Substitutions in a minibinder against an ArsR family regulator

The binder covers a mostly helical patch, bordered by strands, on an ArsR family transcriptional regulator from Alphaproteobacteria. The patch mixes exposed hydrophobic side chains with polar groups and arginines, and the 67-residue minibinder meets it mainly through its first and third helices. Every structure and every effect on binding described here is a computed estimate, and none has been measured.

Target sequence: MNVREMIPASGKAADLLRSLSHPQRLLVLCALGKDERSVAELRELLGIDQVPMSQQLMRLRADGLVESRRDGTTAYYRITRPEVLTVVEALHSAFCR

Starting binder sequence: SYPGLENLSVEAKKQLLLVAAEKGNDELFRAVAKSMDREELEDFARELREMGEDDIASKVEKVLEES

Co-folded model of the target and the binder:
Amino acid sequence: MNVREMIPASGKAADLLRSLSHPQRLLVLCALGKDERSVAELRELLGIDQVPMSQQLMRLRADGLVESRRDGTTAYYRITRPEVLTVVEALHSAFCR
Amino acid sequence: SYPGLENLSVEAKKQLLLVAAEKGNDELFRAVAKSMDREELEDFARELREMGEDDIASKVEKVLEES
Repeated sequence: MNVREMIPASGKAADLLRSLSHPQRLLVLCALGKDERSVAELRELLGIDQVPMSQQLMRLRADGLVESRRDGTTAYYRITRPEVLTVVEALHSAFCR
Repeated sequence: SYPGLENLSVEAKKQLLLVAAEKGNDELFRAVAKSMDREELEDFARELREMGEDDIASKVEKVLEES
């Protein structure tokens, strides 16, 4: 690994890790994975009430980790950045075995 | 009254609005919303609608109508 290549990217990488350092936000990202899920689906999977879920999703959007779209009365969320998905999958692989 | 409210970031104010709405604390909700400028509230209402939080978005829009 060439450390000099990390110098210009280190800030962005650290910001990503800082955003992932919250257990509930990490769980939301794991539940999304490569999929697109509604708020109702995420709440069912994680056992989280509506407002706490909206708080996590709003923070994830603000940090640029997820995007949303609305289809009628339903909001759907997904991870759109490949580097976010890569890190989430690595963490899942490391801790969920 | 809520001293120190103006020192909070917009994101922190948005989080307080969600909690105030959940707890039914209309006094806190209005105080936080009135500490935000019009553009911030309009953007937040739009974000809430995109998130599917239509009831809370309506509360924000009502504050906008009253200001």

All substitutions are in the binder. Each variant is made from, and compared with, the best design so far, called the incumbent. The starting design is the first incumbent.

L18I is predicted to impair binding. In the incumbent, Leu18 on the first helix rests against the target's Ser54, Gln55 and Met58, whereas the isoleucine variant cannot be placed with confidence. Isoleucine is as hydrophobic as leucine but branches closer to the backbone, so shape may matter here.

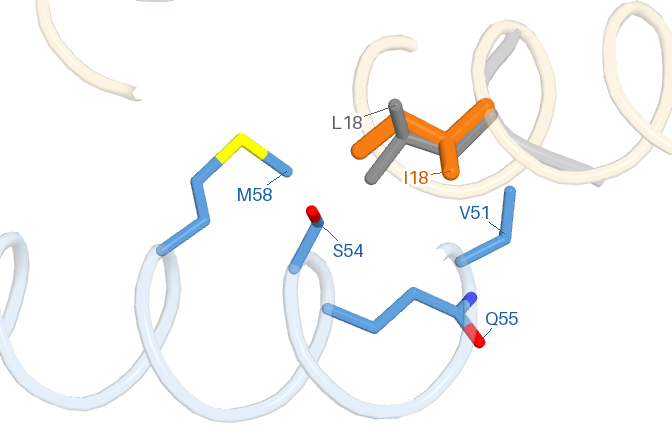
L18I laid onto the earlier design's pose near target Val51, Ser54, Gln55 and Met58, with the old side chain gray, the new one orange and target residues blue. In every panel, a dashed line is a polar contact in that particular model; some don't hold up in repeat predictions, and the text doesn't count them.

K14F underperforms in silico. The binder's Lys14 lies against the target's Met58, probably using the hydrocarbon part of its side chain. An aromatic ring can be a good partner for methionine, but this variant has no reliable docked arrangement. The ring may be too rigid for a space that suits a flexible lysine.

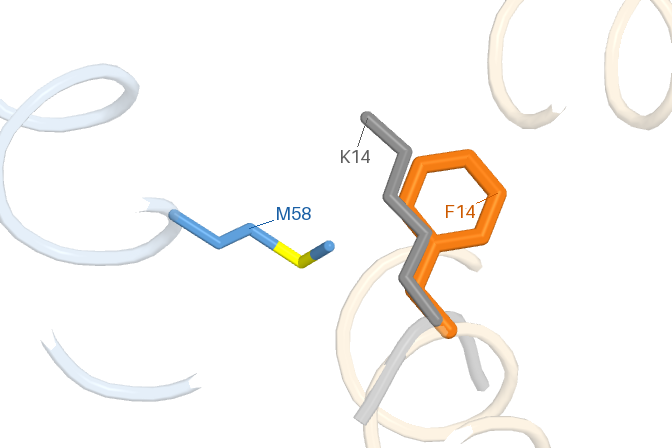
K14F beside target Met58.

L18T gives a predicted loss. Threonine is shorter and more polar than leucine and probably cannot cover the same stretch of target Ser54, Gln55 and Met58, though the pose is too uncertain to show this. Like isoleucine, it branches next to the backbone.

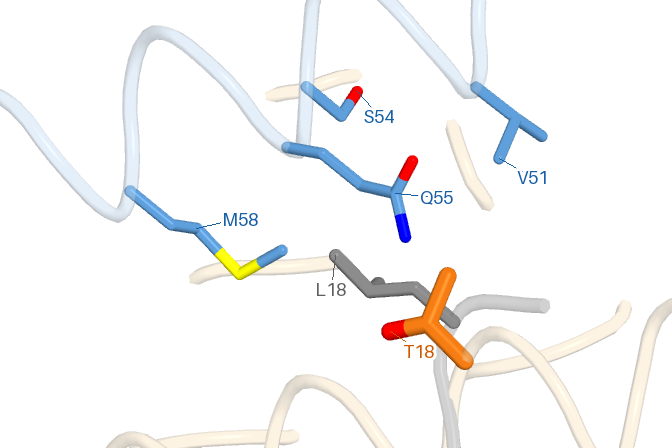
L18T with target Val51, Ser54, Gln55 and Met58.

Q15I+F44R is predicted to impair binding. The binder's Gln15 hydrogen-bonds to target Gln55 and also lies against Met58 and Arg59, while Phe44 on the third helix contacts Met58. Isoleucine cannot make that side-chain hydrogen bond, and arginine brings positive charge toward a surface already rich in it. Either could be why no dependable complex emerges.

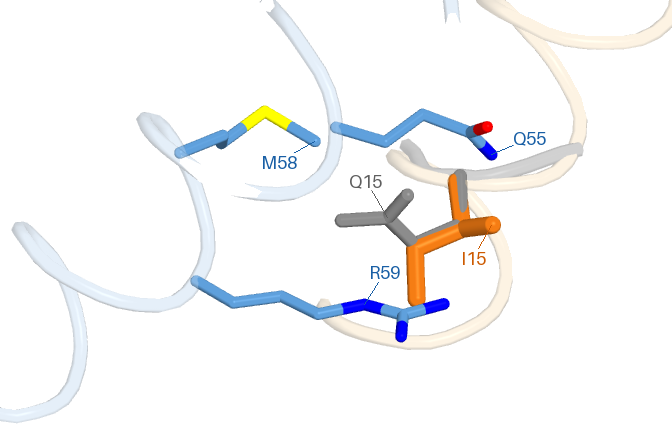
Q15I laid onto the earlier design's pose, with target Gln55, Met58 and Arg59.

For E47P+E53Q, the result is a predicted loss. Binder Glu47 contacts target Met58 and forms a salt bridge with Arg61, and Glu53, in a loop, hydrogen-bonds to target Gln50 and Ser54. Proline removes the charge needed for the salt bridge and may distort the third helix, while glutamine is the milder change chemically. The variant's placement is uncertain, and the two effects cannot be separated.

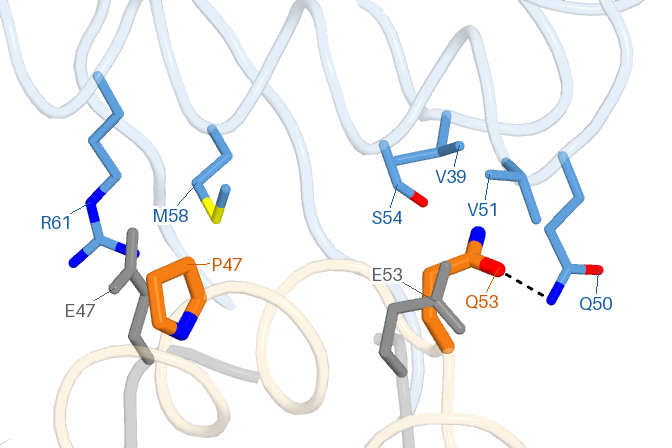
E47P and E53Q with target Val39, Gln50, Val51, Ser54, Met58 and Arg61.

M51Q underperforms in silico. Met51, on the binder's third helix, sits against target Ser54 and Met58, and with glutamine there the binding mode is unresolved. The two side chains are similar in length, which suggests that this spot does not welcome a polar amide.

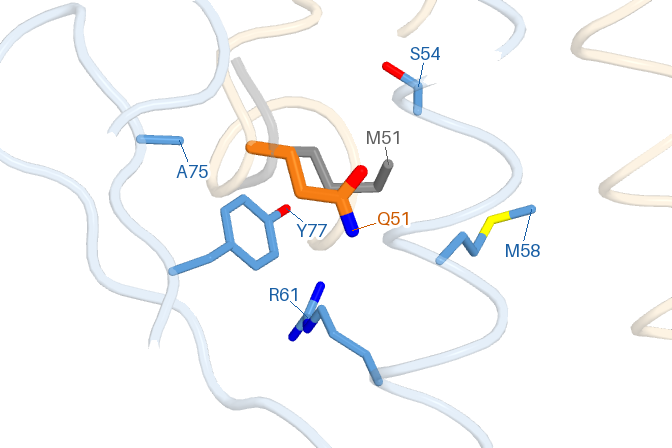
M51Q laid onto the earlier design's pose, with target Ser54, Met58, Arg61, Ala75 and Tyr77.

L18F is predicted to impair binding. Phenylalanine keeps the position hydrophobic, yet leucine's fit against target Ser54, Gln55 and Met58 gives way to an uncertain pose. With smaller, differently branched and larger replacements all losing, the site appears to prefer leucine's particular shape.

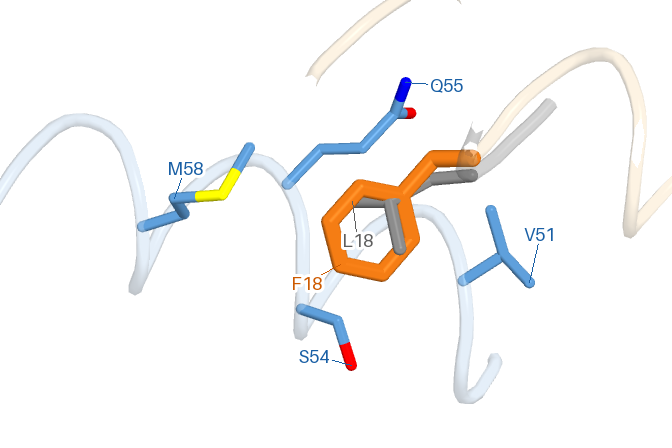
L18F with target Val51, Ser54, Gln55 and Met58.

V19W+E53W brings a predicted loss. Binder Val19 only grazes target Gln55, while Glu53 hydrogen-bonds to Gln50 and Ser54. The variant puts bulky rings beside these polar groups and removes the carboxylate. Crowding or lost hydrogen bonds could account for the result, but there is no trustworthy pose to decide from.

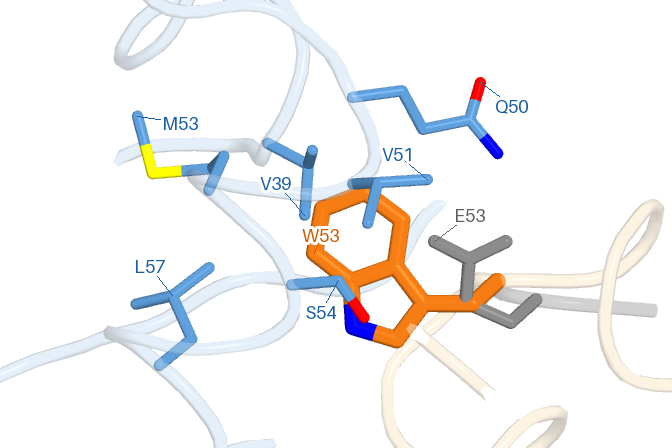
E53W with target Val39, Gln50, Val51, Met53, Ser54 and Leu57.

L18F+F44A underperforms in silico. Both original side chains touch the target's Met58, and enlarging one while trimming the other does not yield a well-defined complex. Since L18F also loses alone, this says little about alanine at position 44.

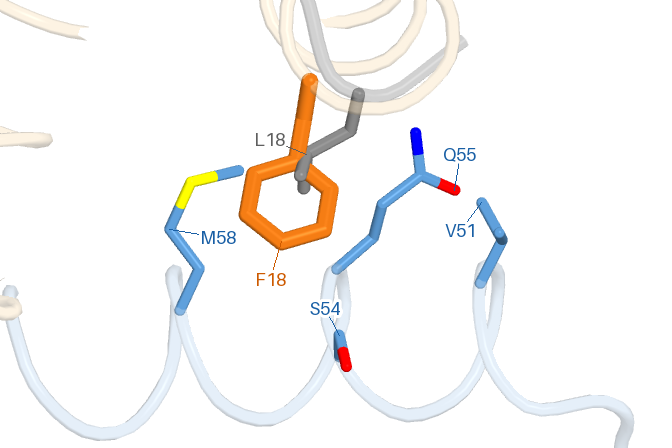
L18F, from the L18F+F44A variant, with target Val51, Ser54, Gln55 and Met58.

V19T is predicted to improve binding by a large margin. Where valine only brushes target Gln55, threonine forms a hydrogen bond with it. Nearby, the binder's Gln15 trades its earlier hydrogen bond to Gln55 for one made through its own backbone. Threonine is almost the same shape as valine, so the likely benefit is a hydroxyl that meets the target's amide without adding bulk. This variant becomes the incumbent.

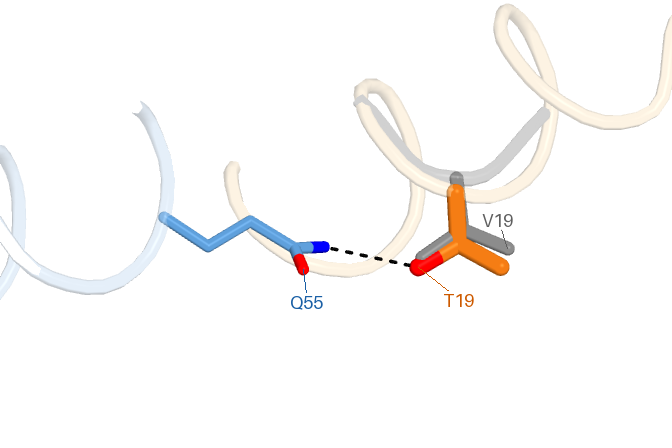
V19T beside target Gln55.

A12D+E22D outperforms the incumbent in silico. Binder Ala12 has no lasting contact with the target, but Asp12 forms a salt bridge with Arg59. Farther along the first helix, Asp22 lies against target Val51 just as Glu22 does. The new charge pair is the more visible explanation, although neither substitution is tested alone. Both are carried forward with V19T.

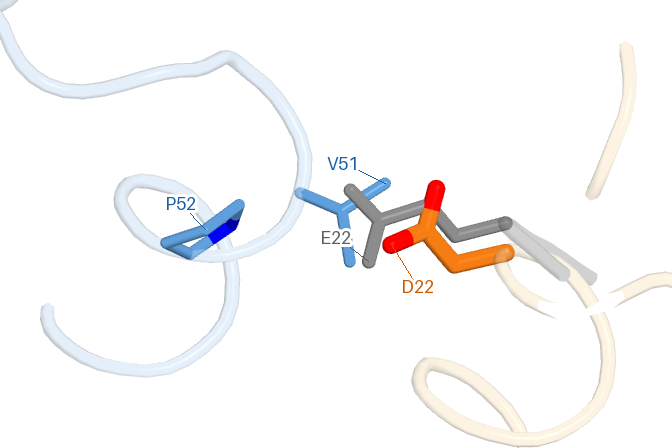
E22D with target Val51 and Pro52.

Q15S+L18Q gives a large predicted loss. Binder Ser15 still hydrogen-bonds to target Gln55, but it lacks glutamine's packing against that residue and its bond to the target backbone. Gln18 stays against Gln55 while losing leucine's contact with Met58. Elsewhere, binder Glu11 comes to touch target Arg59 and the backbone of Glu50 bonds to Arg70, evidently without making up the difference. The loss fits the earlier preference for Leu18, though Ser15 may share responsibility.

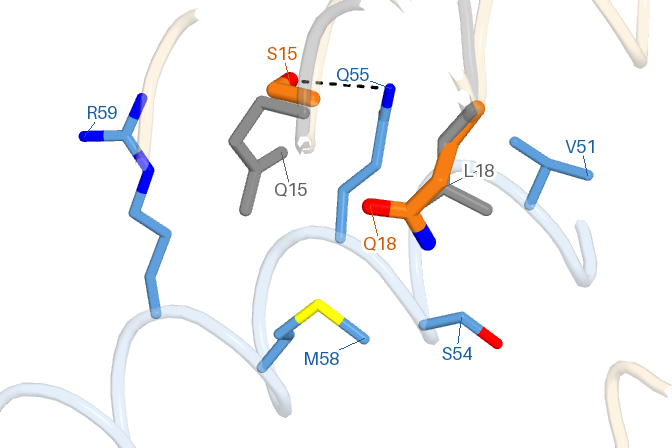
Q15S and L18Q with target Val51, Ser54, Gln55, Met58 and Arg59.

E47R+M51L is predicted to impair binding severely. In the incumbent, Glu47 touches target Met58 and pairs with Arg61, and Met51 contacts Ser54, Leu57 and Met58. The variant finds no convincing position on the target. Arginine at 47 would face a like charge on Arg61, whereas leucine keeps position 51 hydrophobic, so the charge reversal is the more plausible cause.

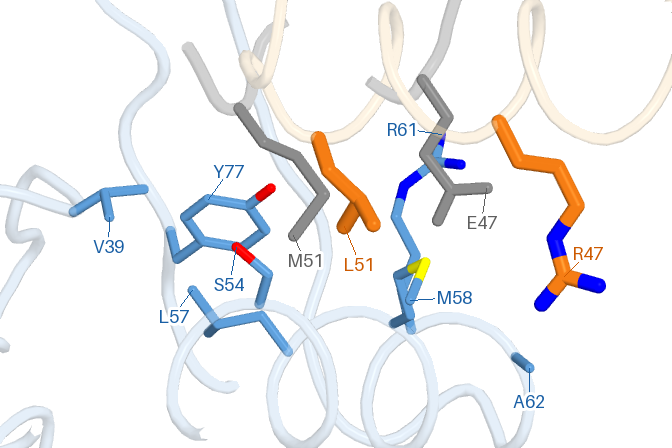
E47R and M51L with target Val39, Ser54, Leu57, Met58, Arg61, Ala62 and Tyr77.

D22F+G52H underperforms badly in silico. Binder Phe22 keeps the contact with target Val51 and extends to Pro52. In the loop, His52 retains glycine's backbone hydrogen bond to target Gln50, and it also touches Thr73 and bonds to its backbone. These added contacts do not explain the loss. One possibility is that the loop needs a backbone shape that comes easily only to glycine.

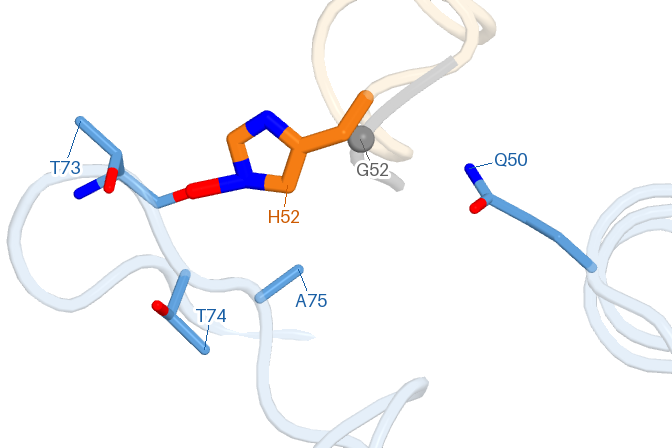
G52H with target Gln50, Thr73, Thr74 and Ala75.

With R46D+M51L comes a large predicted gain. Binder Leu51 keeps methionine's contacts with target Ser54, Leu57 and Met58, reaches Tyr77, and makes a backbone hydrogen bond to Gln50, while Gly52 gives up its own. The binder's Glu50 also gains a hydrogen bond to target Ser68 and a contact with Ala75. Position 46 has no persistent contact before or after, though exchanging positive charge for negative may help near the target's arginines.

Leucine may seat the third helix better against the strands, but neither substitution is isolated. Its presence here does strengthen the suspicion that E47R drives the loss in E47R+M51L. This variant is the new incumbent.

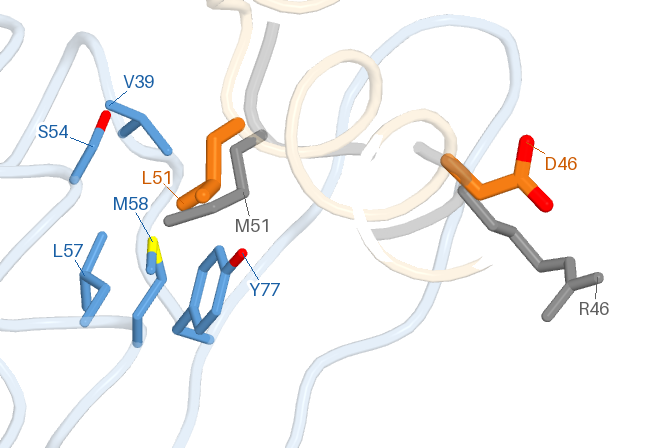
R46D and M51L with target Val39, Ser54, Leu57, Met58 and Tyr77.

F44H leaves predicted binding about the same. Histidine lies against target Met58 as phenylalanine does, while the binder's Lys14 loses its contact with that residue. A smaller, more polar ring seems adequate at this position. The incumbent keeps Phe44.

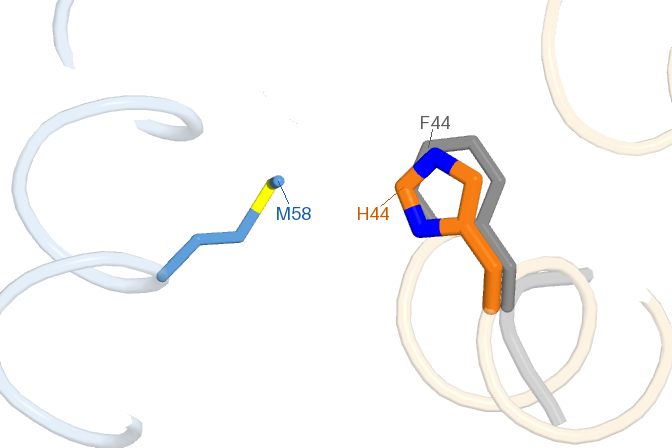
F44H beside target Met58.

Q15N+L51R is a large predicted loss. Binder Gln15 hydrogen-bonds with target Gln55 and rests against it and Arg59, while Leu51 contacts Ser54, Leu57, Met58 and Tyr77. No credible pose is found for the variant. Asparagine may be too short to reproduce glutamine's contacts, and arginine would put a charge on a largely hydrophobic surface near target Arg61. Either could be responsible.

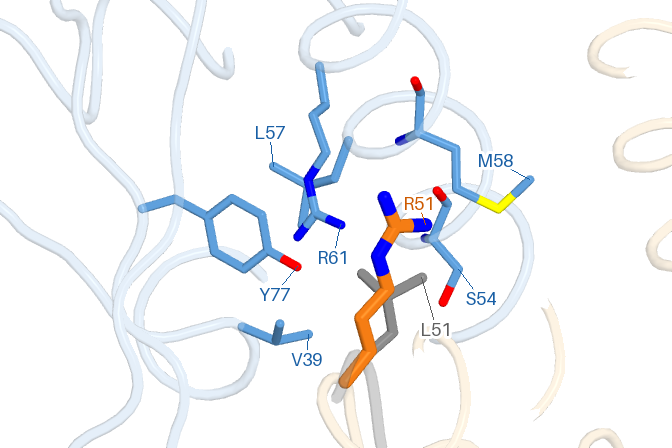
L51R laid onto the earlier design's pose, with target Val39, Ser54, Leu57, Met58, Arg61 and Tyr77.

The best design overall carries A12D+V19T+E22D+R46D+M51L. It far outperforms the starting design in silico, and its interface is predicted with confidence.

Final binder sequence: SYPGLENLSVEDKKQLLLTAADKGNDELFRAVAKSMDREELEDFADELRELGEDDIASKVEKVLEES

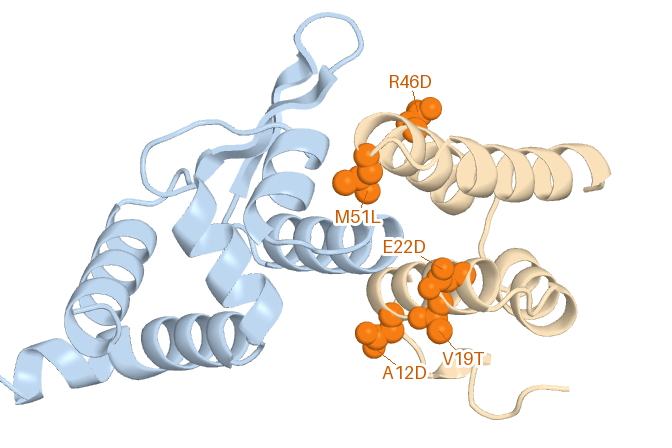
The whole final complex, with the target pale blue, the binder pale orange and side chains that differ from the start as orange spheres.

The predictions favor a closely fitted hydrophobic center around the target's Met58. Binder Leu18 covers target Val51, Gln55 and Met58, and no tested replacement matches it. Position 51 does best with a nonpolar side chain, with leucine reaching target Leu57 and Tyr77. Lysine is preferred to phenylalanine at 14, while position 44 accepts either phenylalanine or histidine.

Around that center, the predictions favor polar partners of the right size. Binder Gln15 and Thr19 engage target Gln55, with the hydroxyl at 19 the clearest single gain, and Glu53 bonds to target Gln50 and Ser54. Acidic residues meet the target's arginines, Asp12 pairing with Arg59, and Glu47 and Glu50 with Arg61. The changes to avoid are reshaping Leu18 and making position 51 polar. On the weaker evidence of paired substitutions, it is also best to avoid replacing Gln15, removing the acids at 47 and 53, or adding bulky rings at 19, 22 and 52.